# Antibody Fv variants against ribosomal protein bS6

The target is small ribosomal subunit protein bS6 from Bacteroidota.

Target sequence: MKRHYETVFILTPVLSQIKVEETVEKIQNFLKEKNAMVEYHESWGLKKLAYSINNKTTGYYELIQFQIDYTKASKNKNIISDLDLNFKRDEKVIRFLTVKLDKYALVYAKNRIQKIKSFKIDNYDR

Starting Fv, numbered sequentially along each chain: VH: QVQLVQSGAEVKKPGASVKVSCKAFGYTFLEASIHWVRQAPGQGLEWVGWINPLFDVTRYAQKFQGRVTMTRDTSISTAYMELSRLRSDDTAVYYCARRRIISGRGLDSWGQGTMVTVSS VL: DIQMTQSPSSVSASVGDRVTIACQASQQLFNNFNWYQQRPGKAPQLLIYAIDKLQSGVPSRFSGSGSGTDFTLTINSLQPEDFATYYCQQSKFGRYTFGGGTKLEIK

All structures and binding effects described here are computed, and none has been measured at the bench.

## The heavy-chain loops and CDR-L1

Round 1. VH V57Q seems to diminish predicted affinity sharply. In the starting design, VH Val57 of CDR-H2 rests against Trp44 on a target strand. With glutamine there, the complex cannot be modelled reliably, so the new contacts are unknown. A longer, polar side chain is probably a poor substitute for valine against an indole ring.

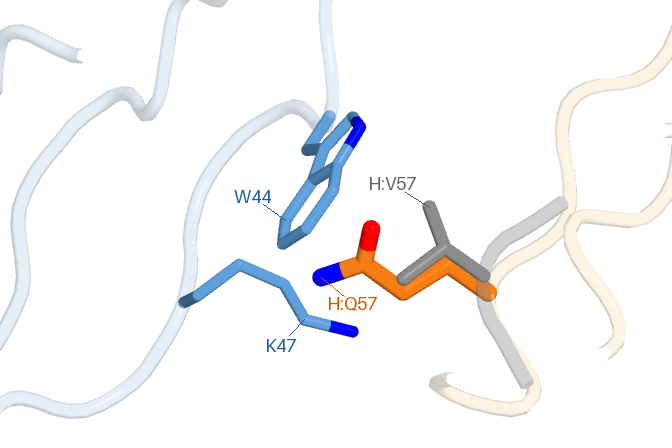
VH V57Q laid onto the earlier design's pose, with the old side chain gray, the new one orange, and target Trp44 and Lys47 blue. Throughout, dashed lines are the polar contacts of just the one model drawn; the text goes by what most predictions agree on, which may be fewer bonds.

Round 2. In our computational screen, VH F55W with VL F30Q is predicted to bind far more weakly than the starting design. VH Phe55 in CDR-H2 lies between target Trp44 and the helical residues Ala109, Lys110 and Ile113. VL Phe30 in CDR-L1 covers target Glu25, Gln28 and Asn29 on another helix. The variant has no dependable binding pose. Tryptophan may be too bulky for the first site, and glutamine may lack the broad face that suits the second, but this round cannot separate the two effects.

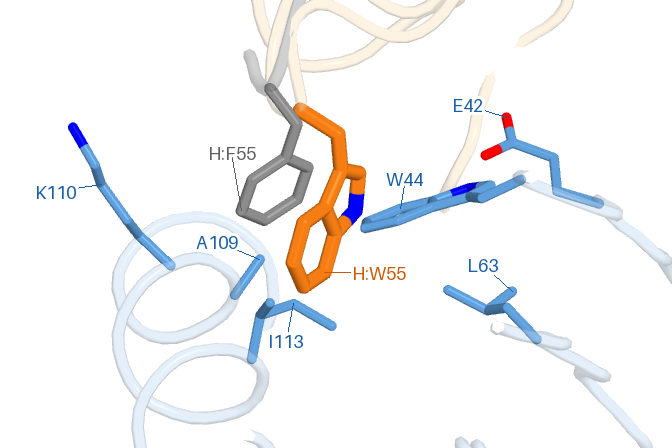
VH F55W superimposed on the earlier pose, among target Glu42, Trp44, Leu63, Ala109, Lys110 and Ile113.

Round 3. VH S103F yields a binder expected to grip the target more firmly than the starting design does. VH Ser103 in CDR-H3 only grazes target His4 and Gln65, whereas phenylalanine settles against target His4, on a strand, and Leu101, in a loop. The ring likely buries surface that the short serine leaves uncovered. The mutation is carried forward, and this variant becomes the best design so far.

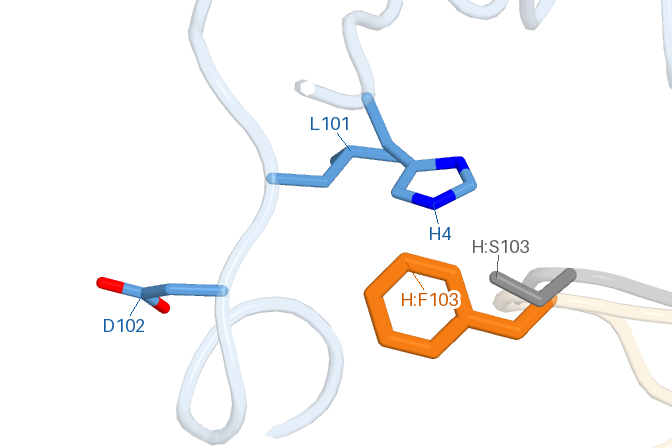
VH S103F beside target His4, Leu101 and Asp102.

Round 4. VL F30N seems to cost a great deal of predicted affinity. In the best design so far, VL Phe30 stretches along the target helix across Glu25, Gln28, Asn29 and Lys32. The asparagine variant cannot be placed on the target with any certainty. These target residues have polar tips, but their carbon stems offer a packing surface, which a ring presumably covers much better than a short amide.

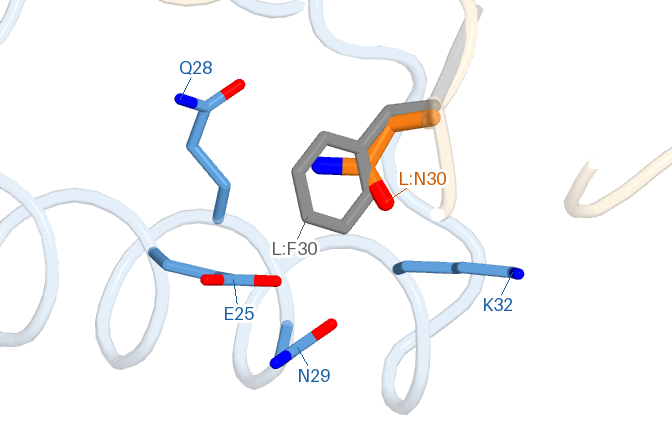
VL F30N laid onto the earlier pose, with target Glu25, Gln28, Asn29 and Lys32.

Round 5. The screen predicts that VH E31D with VH F103Y greatly weakens binding. VH Asp31 in CDR-H1 leans on target Leu106, just as the glutamate does. VH Tyr103 keeps the ring's contacts with target His4 and Leu101 and adds a hydrogen bond to the Leu101 backbone. These contacts do not explain the loss, and neither mutation can be singled out. An extra hydrogen bond is evidently no guarantee of a better design.

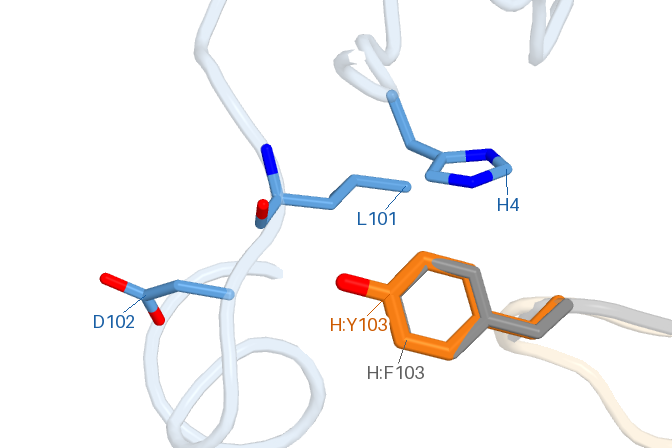
VH F103Y with target His4, Leu101 and Asp102.

Round 6. VH S33R with VL N31F yields a binder predicted to hold the target far less firmly than the best design so far. Before the change, VH Ser33 in CDR-H1 hydrogen bonds to target Glu42, and VL Asn31 in CDR-L1 touches target Met37. Afterwards, no trustworthy pose emerges. Arginine might look like a natural partner for glutamate, but both mutations add considerable bulk, and either could crowd the target's strands.

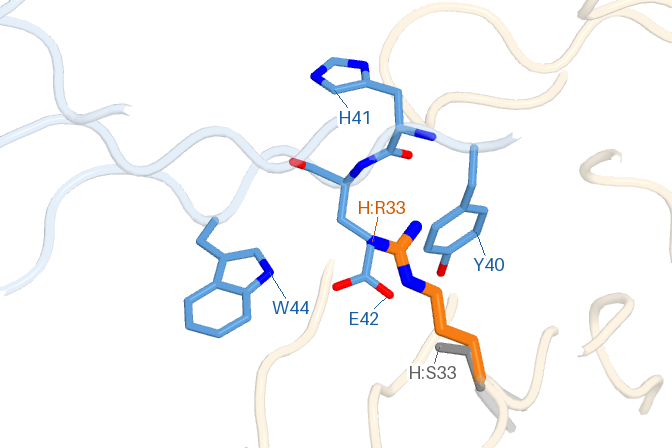
VH S33R superimposed on the earlier pose, near target Tyr40, His41, Glu42 and Trp44.

## Around target Trp44

Round 7. VH L30E with VH F55A seems to lower computed affinity steeply. VH Leu30 in CDR-H1 only brushes target Leu106, while VH Phe55 engages target Trp44, Ala109, Lys110 and Ile113. The variant's placement is too uncertain to assign contacts. Removing the ring from this largely hydrophobic patch is a plausible cause, although the new negative charge may also contribute.

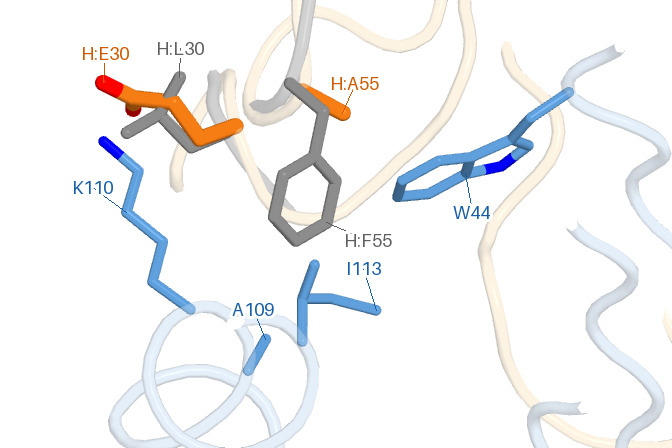
VH F55A and VH L30E laid onto the earlier pose, with target Trp44, Ala109, Lys110 and Ile113.

Round 8. In our computational screen, VH L30Y with VH F55Y is predicted to weaken binding. VH Tyr30 finds no lasting contact in place of leucine's light touch on target Leu106. VH Tyr55 still meets target Trp44, Ala109 and Ile113, but no longer Lys110. Further away, the hydrogen bonds from VH Ser33 to target Glu42 and from VH Arg99 to the target Glu39 backbone disappear, as does the contact between VL Lys53 and target Met37. One or both tyrosines may shift how the whole Fv sits.

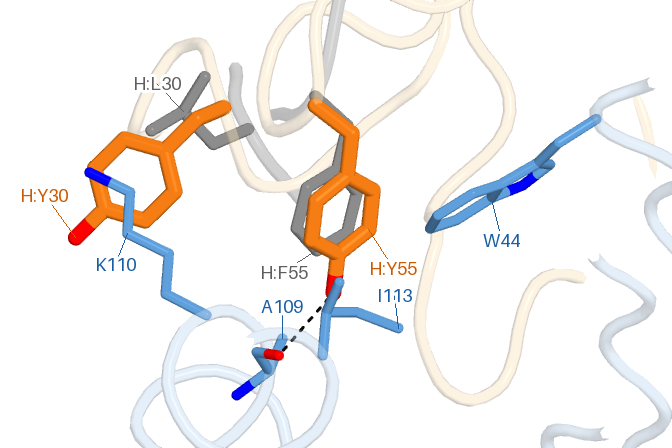
VH F55Y and VH L30Y, shown with target Trp44, Ala109, Lys110 and Ile113.

Round 9. VH V57D gives a binder whose modelled grip is far looser than that of the best design so far. The valine that lies against target Trp44 is gone, and the complex has no reliable pose. Aspartate is shorter than the glutamine of round 1 and also fares badly, which suggests that the position needs nonpolar character and that length alone is not the issue.

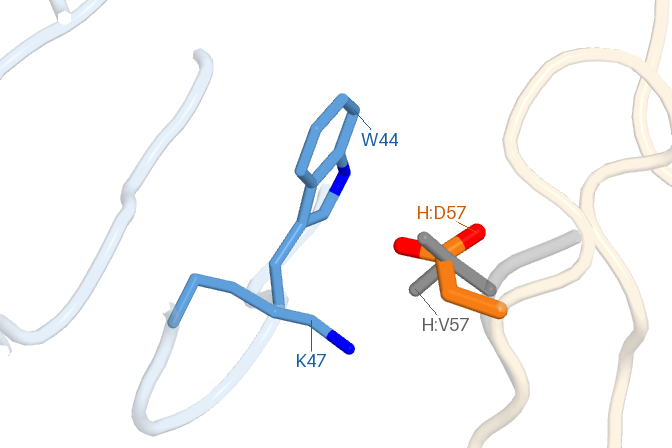
VH V57D superimposed on the earlier pose, beside target Trp44 and Lys47.

## CDR-L2 and CDR-L3

Round 10. VL F93L seems to diminish predicted affinity. VL Phe93 in CDR-L3 contacts target Glu21, Val24 and Glu25 on the helix and His41 on a strand, and its backbone hydrogen bonds to His41. Leucine keeps most of that packing but loses Glu25 and the hydrogen bond. VL Phe30 also loses touch with target Glu25. Hydrophobicity alone appears insufficient here, perhaps because the ring's reach helps seat the loop.

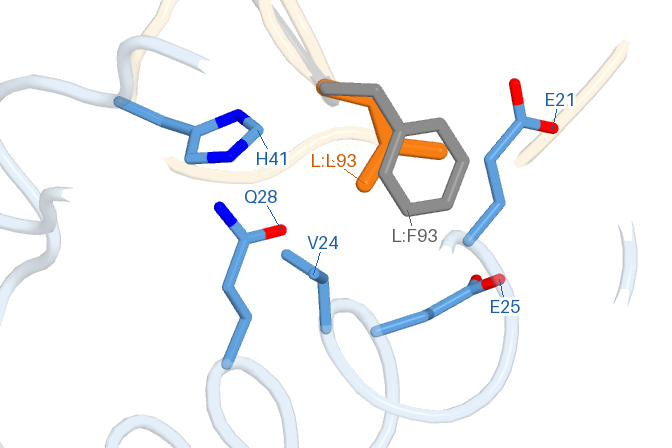
VL F93L among target Glu21, Val24, Glu25, Gln28 and His41.

Round 11. The screen predicts that VL A50Y with VL G94S greatly strengthens binding. In CDR-L2, VL Ala50 scarcely reaches target Met37, whereas tyrosine lies against both Met37 and Glu39. In CDR-L3, VL Ser94 keeps glycine's backbone hydrogen bond to target His41, nestles against His41, Glu42 and Ser43, and adds a hydrogen bond to the Ser43 backbone. Elsewhere, VL Phe30 gains contact with target Val38, while VH Ile102 gives up target Leu101.

Both mutations extend coverage of the same stretch of target strand, which likely underlies the gain, though their separate shares are unknown. They join VH S103F in the best design so far.

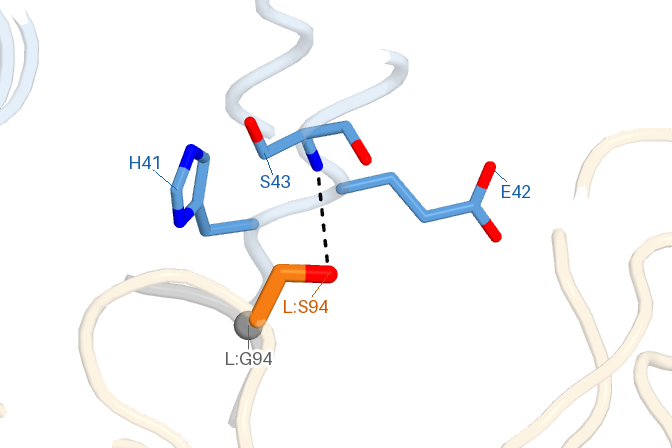
VL G94S with target His41, Glu42 and Ser43.

Round 12. VL F93Y yields a binder expected to grip less firmly than the new best design so far. VL Tyr93 stays against target Glu21, but swaps phenylalanine's packing against Glu25 for a hydrogen bond and loses the backbone bond to target His41. VH Ile102 regains target Leu101, while VL Lys53 parts from target Met37. Leucine and tyrosine both forfeit the His41 bond and the Glu25 packing, so phenylalanine may be the best of the three at maintaining both.

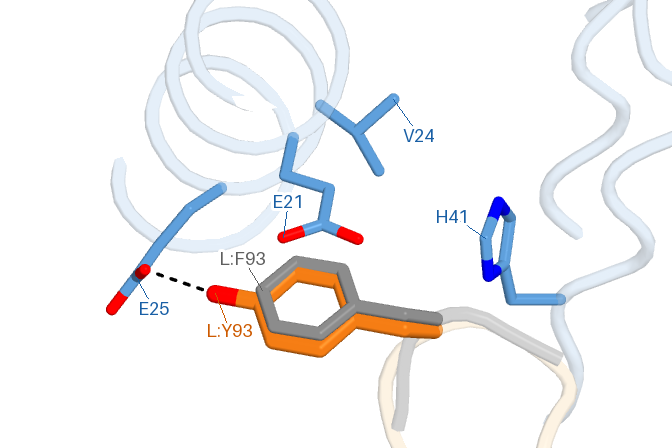
VL F93Y beside target Glu21, Val24, Glu25 and His41.

Round 13. VL K92Y seems to reduce computed affinity. VL Lys92 in CDR-L3 lies along target Glu25 and forms a salt bridge with it, whereas tyrosine offers only a hydrogen bond. The neighbouring VL Phe93 trades packing against target Glu25 for His41. VH Ser33 loses its bond to target Glu42, and VH Arg59 its contact with target Ser43. A positive charge probably suits this acidic helix face better than a neutral hydroxyl.

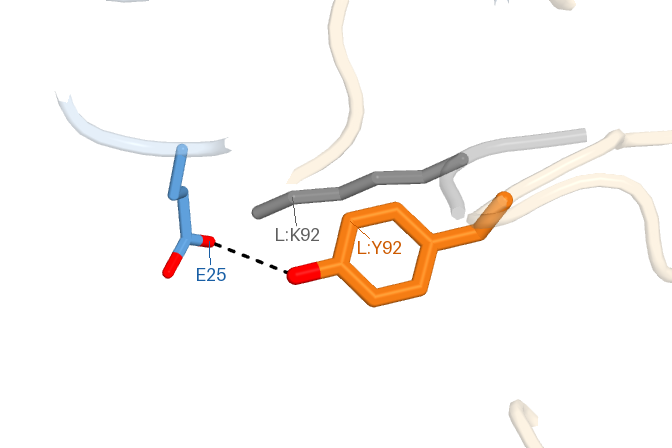
VL K92Y with target Glu25.

## CDR-H2 at target Glu42

Round 14. In our computational screen, VH W50K with VH N52H is predicted to weaken binding severely. In the best design so far, VH Trp50 presses against target Glu42 while VH Asn52 hydrogen bonds to it. VH Lys50 instead forms a salt bridge with Glu42 and a hydrogen bond to target Tyr40, but VH His52 only skims target Glu42 and Trp44. The bond from VH Ser33 to Glu42 and the contact of VH Arg59 with target Ser43 also go, although VL Asn31 gains a backbone-to-backbone hydrogen bond with target Val38. The new charge pair apparently cannot replace the fitted arrangement around Glu42, and either mutation may be responsible. Neither is kept.

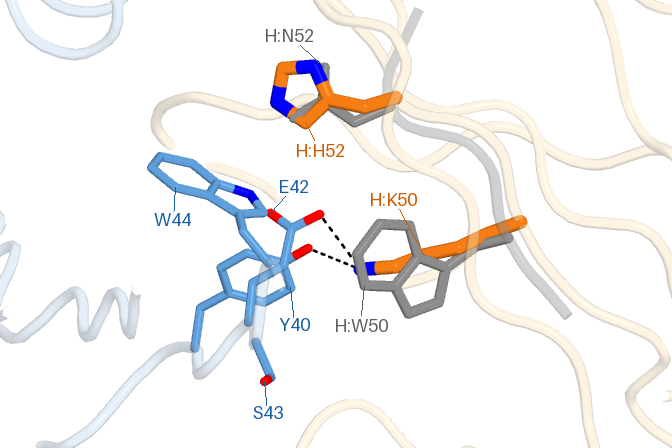
VH W50K and VH N52H with target Tyr40, Glu42, Ser43 and Trp44.

## The whole interface

The best design overall is the round 11 variant, carrying VH S103F, VL A50Y and VL G94S. It is predicted to bind far better than the starting design, and its interface is modelled with confidence.

Final Fv: VH: QVQLVQSGAEVKKPGASVKVSCKAFGYTFLEASIHWVRQAPGQGLEWVGWINPLFDVTRYAQKFQGRVTMTRDTSISTAYMELSRLRSDDTAVYYCARRRIIFGRGLDSWGQGTMVTVSS VL: DIQMTQSPSSVSASVGDRVTIACQASQQLFNNFNWYQQRPGKAPQLLIYYIDKLQSGVPSRFSGSGSGTDFTLTINSLQPEDFATYYCQQSKFSRYTFGGGTKLEIK

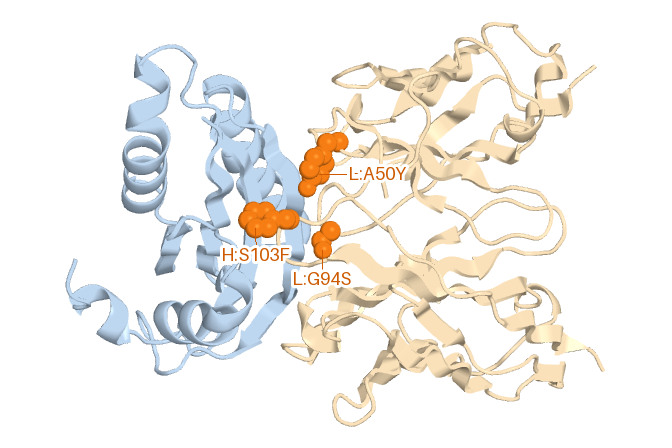
The final complex, with the target pale blue, the binder pale orange, and side chains that differ from the start as orange spheres.

The predictions favor a binder that lays rings on the target's helices and fits closely along its strands. On the heavy-chain side, this means phenylalanine at VH 55 and a compact nonpolar residue at VH 57 around target Trp44, plus phenylalanine at VH 103 against target His4 and Leu101. Among the variants tried, target Glu42 is best served by small hydrogen-bonding side chains at VH 33 and VH 52, with tryptophan at VH 50.

On the light-chain side, the predictions favor phenylalanines at VL 30 and VL 93 along the helix bearing target Glu25, and lysine at VL 92 to pair with that charge. Tyrosine at VL 50 and serine at VL 94, taken together, extend the fit from target Met37 to Ser43.

They disfavor polar replacements at VH 57 or VL 30, loss of the lysine at VL 92, and even conservative swaps at VL 93. Every pair of mutations that alters VH Phe55 also ranks lower, as do the pairs that bring a positive charge toward target Glu42 and the combination of VH E31D with VH F103Y. A new hydrogen bond or salt bridge is generally a poor trade here when existing packing and hydrogen bonds are lost along the way.